# Fitting a nanobody to SufE

The target is the bacterial Fe-S cluster assembly protein SufE.

Target sequence: MEETISRYKEDFDLFPTANDKLEYIFDLGKKHTTLPEEEKNDETFVEGCASAAWLVGKCKDGRLVLRGEGTSEMAKGMLTLLLDIFNNRTPDEILTFDPEKLHEMGVIELLSPVRQQSLEAFLNKVYAYAKRCKEKEIPNES

Starting nanobody, numbered sequentially along its chain: QVQLVESGGGLVQAEGSLRLSCLVSGDTSGNYSLGWYRQAPGKQREFVARILVDGSLEYADSVRGRFTISKDNSKKTLYLQMGSLQPEDTAVYYCRLVSVFSYWGQGTQVTVSS

A model of the two together, with the target as the first chain:
């Protein structure tokens, strides 16, 4: 997780202007994948996003496996970046993730307040999936 | 939304002590860090201390050993215990909460006289 965050921070530092950083995010979105229609439902819907988006999270061997779909160009790019960071990580890695890392990359400053709310909605969905995955790892003391 | 309200600032003699408080209100269900920053007149706002998402503590070198950051989750309050205060510690001290959003308090003035 730290190595992935460091790579993105280095990439953003190569781009001197906000417009260059935005183009980098849009280019990430060209690798964006989609979800089958049966996986786009009320359970997977990311509430609070400015555009429609879905996130699927499953716990596999103590790691959270994430897939998603966004509908706007910004959402597709941001989702690609966020999935690269969080996919296939342990719940503890996700639940100790410091949002300061996103501020330090300069990615937050590129977003309007409405888009920042959408990013928070994505992260809260990821945290919720991670908490559910962690509960499966912690034995019930029955 | 999150709101931060600092208190505890004032005038104190050099080598004295103060405790700053920051009342945190609003929705704090996600990952966040809490910290203190300060800004002296004509200078940039600088980091003082923070509690990371995992609960570990960080201090600026200039305050390490003199200041202690802590929190009381039951009171939703962040503290900064400042000891061995020097005139160079004179600044407006700001509470900060960082999630996707960065929230700042209004600041509390600390003045250390010689």
């Amino acid at each position: 997780m730290e190595e992935t965050i460091s790579r993105y921070k280095e990439d953003f530092d190569l781009f001197p202007t906000a417009n260059d950083k935005l183009e980098y995010i849009f280019d990430l979105g060209k690798k964006h994948t989609t979800l089958p229609e049966e996986e786009k439902n009320d359970e997977t819907f990311v509430e609070g996003c400015a555009s429609a988006a879905w996130l699927v999270g499953k716990c596999k061997d103590g790691r959270l496996v994430l897939r998603g779909e966004g509908t706007s160009e910004m959402a597709k790019g941001m989702l690609t970046l966020l999935l690269d960071i969080f996919n296939n990580r342990t719940p503890d890695e996700i639940l100790t993730f410091d949002p300061e890392k996103l501020h330090e990359m300069g990615v937050i400053e590129l977003l309007s307040p409405v888009r920042q709310q959408s990013l928070e909605a994505f992260l809260n969905k990821v945290y919720a999936y991670a908490k559910r995955c962690k509960e499966k790892e912690i034995p019930n003391e029955s | 939304q999150v709101q931060l309200v600092e208190s505890g600032g004032g005038l104190v003699q050099a080598e004295g002590s103060l405790r700053l408080s920051c009342l945190v209100s609003g929705d704090t269900s996600g990952n966040y860090s809490l910290g203190w920053y300060r800004q002296a007149p004509g200078k940039q706002r600088e980091f003082v201390a923070r509690i990371l998402v995992d609960g570990s503590l960080e201090y600026a070198d200039s305050v390490r050993g003199r200041f202690t950051i802590s929190k009381d989750n039951s009171k939703k309050t962040l503290y900064l215990q400042m000891g061995s205060l020097q005139p160079e510690d004179t600044a407006v001290y700001y509470c900060r909460l960082v999630s996707v959003f960065s929230y700042w308090g209004q600041g509390t003035q600390v003045t250390v006289s010689s």

All structures and effects on binding here are computed, so they are plausible estimates and not measurements.

## Step 1: Val53 to Pro

Val53, in the binder's CDR2, rests against Thr96 and Asp98 of the target. Changing it to Pro is predicted to be advantageous, and the variant becomes the running best. Proline keeps those contacts and also reaches the target's Phe97. Its compact ring probably suits this surface and may stiffen the binder's loop.

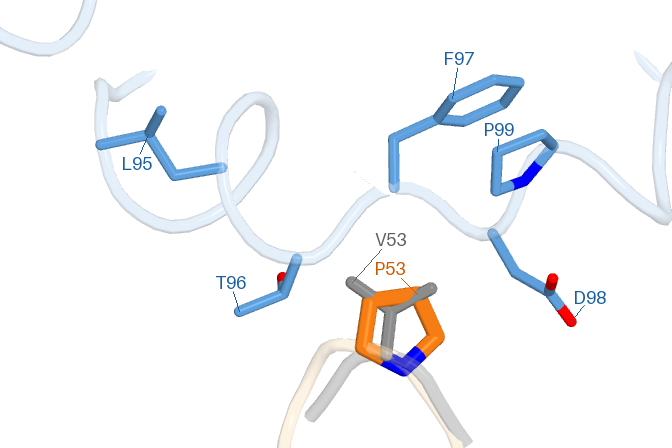
Val53 to Pro beside target residues Leu95 to Pro99, with the old side chain gray, the new one orange and the target blue. In every panel, a dashed line is a polar contact in that particular model; only those that persist from model to model count as bonds in the text.

## Step 2: Asp54 to Glu

The binder's neighboring Asp54 lies against the target's Thr96. With Glu here, the design is predicted to bind more weakly, so Asp stays. Glutamate still touches Thr96, but the binder's Val98 loses contact with the target's His103. The longer side chain may nudge the nanobody out of position without gaining a partner.

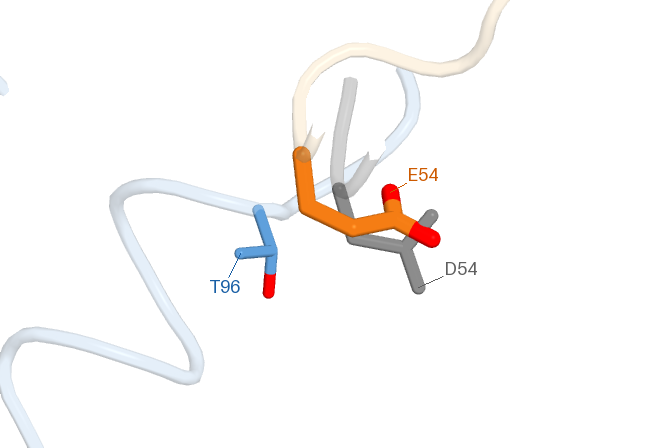
Asp54 to Glu, with the target's Thr96.

## Step 3: Phe101 to Ser

Phe101, in CDR3, covers Gln116, Gln117 and Glu120 on a target helix. Serine in its place is predicted to impair binding and is not kept. It only grazes Gln116 and Glu120, and a new hydrogen bond from the binder's Ser33 to the target's Glu100 does not compensate. These polar target side chains have nonpolar stems, which a broad ring probably buries well.

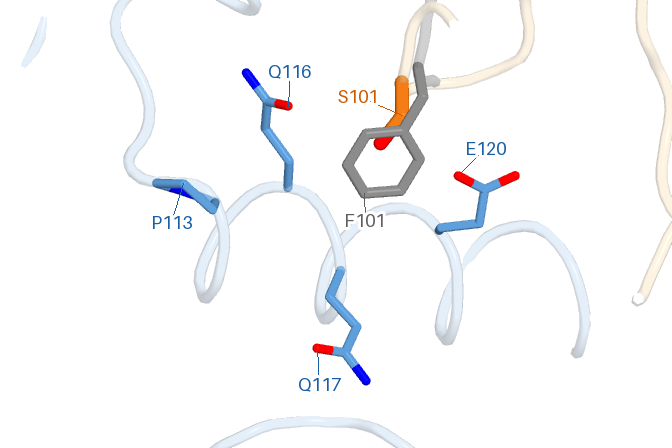
Phe101 to Ser, with the target's Pro113, Gln116, Gln117 and Glu120.

## Step 4: Asn31 to Trp

In CDR1, Asn31 hydrogen-bonds to the target backbone at Ile94 and Phe97 and touches Pro99 and Tyr127. The Trp variant comes out behind in the prediction, and Asn remains.

Tryptophan reaches further, to the target's Phe86, Leu123 and Asn124, and keeps the bond to Phe97 while losing the one to Ile94. CDR2 also rearranges: the binder's Leu52 and Asp54 gain contacts, but Pro53 leaves the target's Thr96 and Asp98. The large ring seems to gain surface at the expense of the surrounding fit.

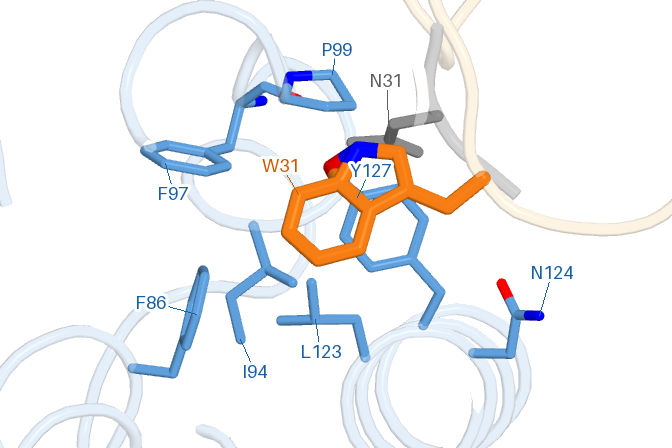
Asn31 to Trp among the target's Phe86, Ile94, Phe97, Pro99, Leu123, Asn124 and Tyr127.

## Step 5: Val100 to His and Phe101 to His

The binder's Val100 sits against the target's Gln116, Leu119 and Glu120, and its backbone hydrogen-bonds to His103. Phe101 lies alongside, over Gln116, Gln117 and Glu120. Changing both to His is predicted to be severely damaging, and the pair is dropped.

His100 retains Leu119 and Glu120 but loses the backbone bond, while His101 trades the ring's packing for a hydrogen bond to Gln116. The binder's Asp27 also comes near the like-charged Glu120. Polar rings probably cover this patch poorly, though neither change can be blamed individually.

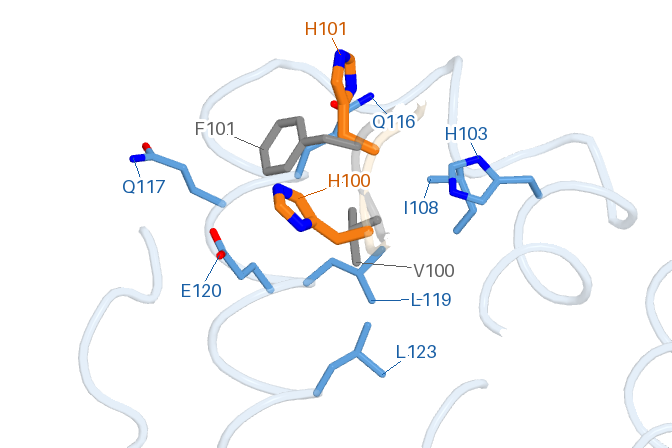
Val100 to His and Phe101 to His, with target residues including His103, Gln116, Leu119 and Glu120.

## Step 6: Val98 to Arg and Val100 to Arg

In CDR3, Val98 touches the target's Glu100 and His103, while Val100 engages His103, Gln116, Leu119 and Glu120. With Arg at both positions, predicted binding is far weaker, so the valines stay. The variant has no reliable placement on the target. Despite the nearby glutamates, long charged side chains may be too much for this close-fitting region.

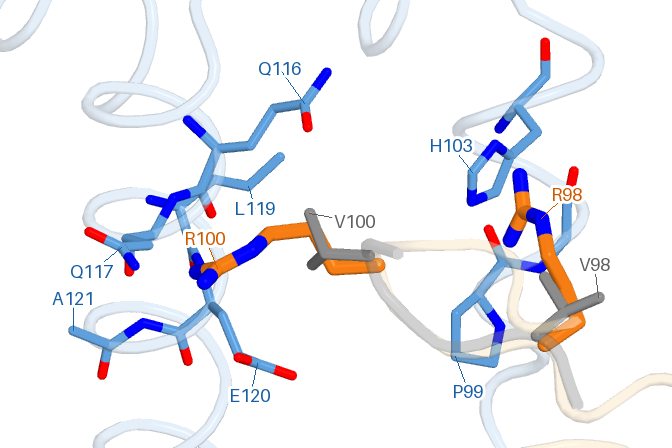
Val98 to Arg and Val100 to Arg, laid onto the earlier design's pose near the target's Glu100, His103, Gln116, Leu119 and Glu120.

## Step 7: Leu52 to Glu

Leu52, in CDR2, only brushes the target's Asp98. Glu here comes out far behind in the prediction and is discarded. The binding arrangement becomes uncertain, leaving no contacts to interpret. Repulsion from Asp98 is a plausible cause, since even a lightly touching position can bring like charges together.

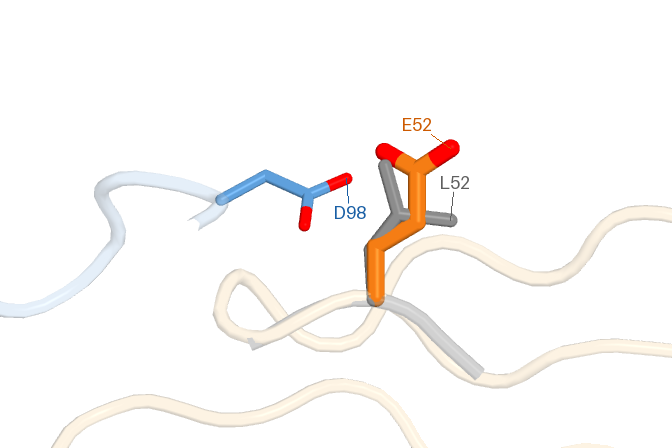
Leu52 to Glu, with the target's Asp98.

## Step 8: Ser99 to Thr

Ser99, in CDR3, hydrogen-bonds through its backbone to the target's His103. The Thr variant is predicted to bind more tightly and becomes the running best. The bond to His103 persists, and both Thr99 and the backbone of the binder's Val100 now hydrogen-bond to the target's Glu120. Threonine's branching may hold its hydroxyl and the loop in a suitable orientation.

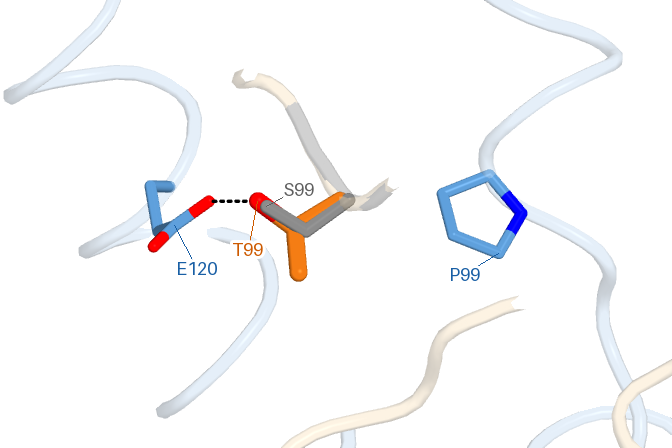
Ser99 to Thr, with the target's Pro99 and Glu120.

## Step 9: Ser33 to Thr

Ser33, in CDR1, makes glancing contact with the target's Asp98 and Glu100. Thr is predicted to be tolerated, without clear benefit, so Ser remains. Threonine hydrogen-bonds to Asp98, but the binder's Arg50 loses its salt bridge to that same residue. The gain and loss may cancel.

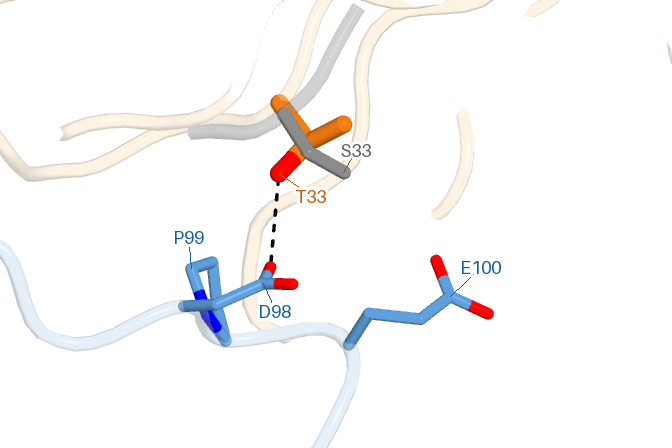
Ser33 to Thr, with the target's Asp98, Pro99 and Glu100.

## Step 10: Arg96 to Lys

The binder's Arg96, in CDR3, forms a salt bridge with the target's Glu100. Lys leaves predicted binding about the same, and Arg is retained. Lysine finds no lasting partner, while the binder's Ser33 settles against Glu100. The bridge therefore seems dispensable, at least when a positive charge stays nearby.

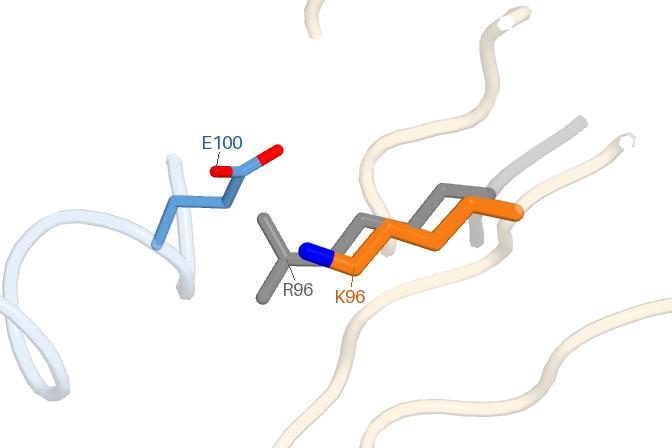
Arg96 to Lys, with the target's Glu100.

## Step 11: Ser29 to Ile

The backbone of Ser29, in CDR1, hydrogen-bonds to the target's Lys131. A change to Ile is predicted to be damaging and is not carried forward. Isoleucine only skims Asn124 and Lys131, and the backbone bond between the binder's Val100 and the target's Glu120 disappears too. A bulkier, nonpolar residue probably sits poorly at this polar edge.

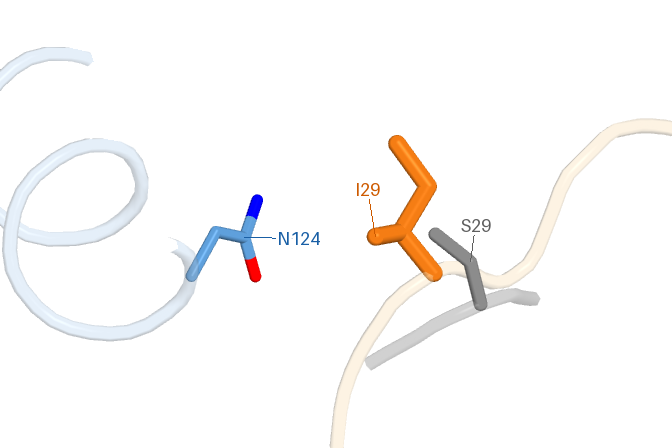
Ser29 to Ile, with the target's Asn124.

## Step 12: Gly30 to Asn

Next along CDR1, Gly30 lightly touches the target's Asn124 and Tyr127. The Asn variant comes out level in the prediction, so Gly stays. Asparagine hydrogen-bonds to the target's Asn124 and Lys131 and leans on Tyr127. Such bonds may do little more than replace those made with water.

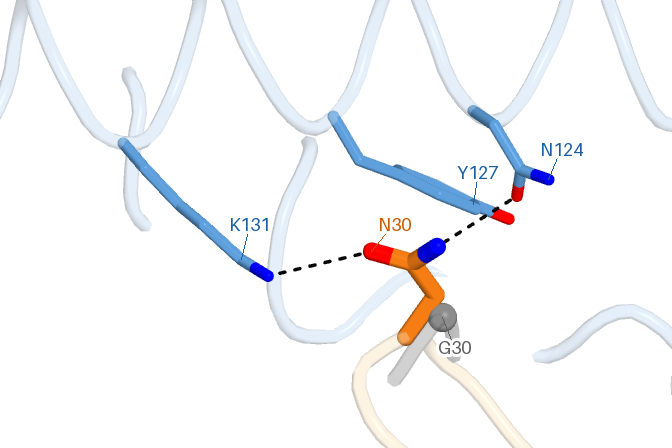
Gly30 to Asn, with the target's Asn124, Tyr127 and Lys131.

## Step 13: Val98 to Leu

The binder's Val98 rests on the target's Glu100 and His103. Leu is predicted to be tolerated, with no real gain, and the running best keeps Val. Leucine touches the same residues, suggesting room for a slightly larger nonpolar side chain but little more to grip.

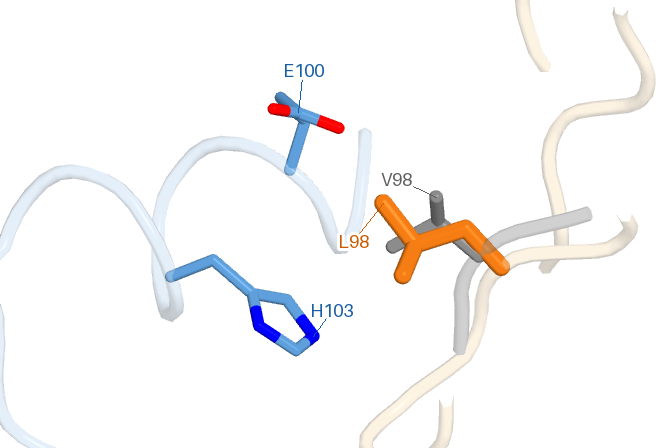
Val98 to Leu, with the target's Glu100 and His103.

## Step 14: Pro53 to Tyr and Arg96 to His

The binder's Pro53 lies on the target's Thr96, Phe97 and Asp98, and its Arg96 pairs with Glu100. Changing them to Tyr and His, respectively, is predicted to impair binding greatly, and neither is kept. No dependable bound arrangement emerges. Tyrosine may crowd the surface, and histidine largely removes a positive charge, but their effects cannot be separated.

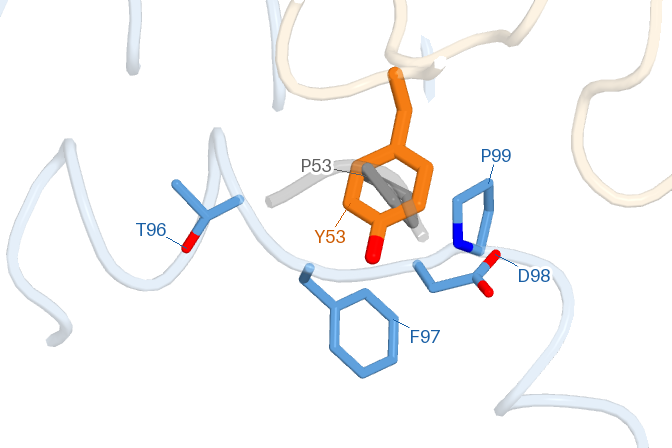
Pro53 to Tyr, with the target's Thr96, Phe97, Asp98 and Pro99.

## Step 15: Thr28 to Ile and Ser102 to Val

Thr28, in CDR1, has no consistent contact with the target, and Ser102, in CDR3, just grazes the target's His103. Changing them to Ile and Val, respectively, is predicted to improve binding, and both enter the running best. Ile28 remains off the interface and Val102 still only grazes His103. The contacts do not explain the gain, and neither change can be credited alone.

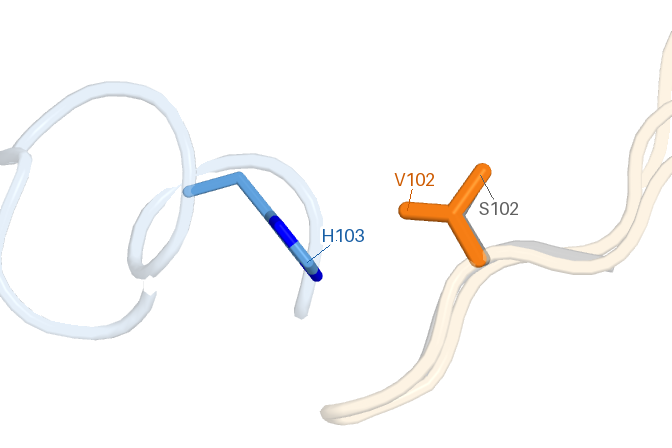
Ser102 to Val, with the target's His103.

## The resulting design

The best design overall carries Ile28, Pro53, Thr99 and Val102. It comes out far ahead of the starting nanobody in the prediction, with a confidently modelled interface.

Final sequence: QVQLVESGGGLVQAEGSLRLSCLVSGDISGNYSLGWYRQAPGKQREFVARILPDGSLEYADSVRGRFTISKDNSKKTLYLQMGSLQPEDTAVYYCRLVTVFVYWGQGTQVTVSS

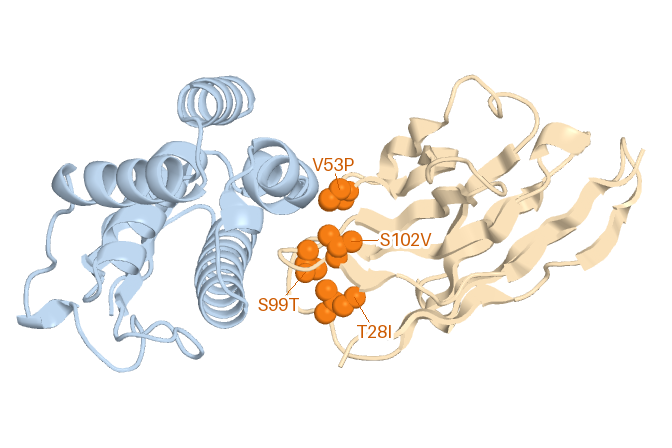
The final complex, with the target pale blue, the binder pale orange and the side chains that differ from the start as orange spheres.

## What SufE wants from a binder

Along the target helix bearing Gln116, Leu119 and Glu120, the predictions favor a compact nonpolar Val100 and a broad aromatic Phe101 in CDR3. Thr99 adds a hydrogen bond to Glu120, and the backbone at binder positions 99 and 100 holds the target's His103. Position 98 accepts Val or Leu.

Around the target's Ile94 to Asp98, they favor Asn31 for bonding to the target backbone, Pro53 for close packing, and Asp over Glu at binder position 54. The binder's Arg50 and Arg96 pair with the target's Asp98 and Glu100, though either bridge can be lost in a variant with no clear predicted cost. At the polar edge near the target's Asn124 and Lys131, Ser is preferred to Ile at position 29.

The predictions argue against a negative charge at binder position 52, a bulky ring at 31 and a small side chain at 101. They also disfavor the paired histidines or arginines tried in CDR3, and Tyr53 combined with His96. Additional contacts appear worthwhile only when the surrounding fit survives, and even then they do not guarantee a predicted gain.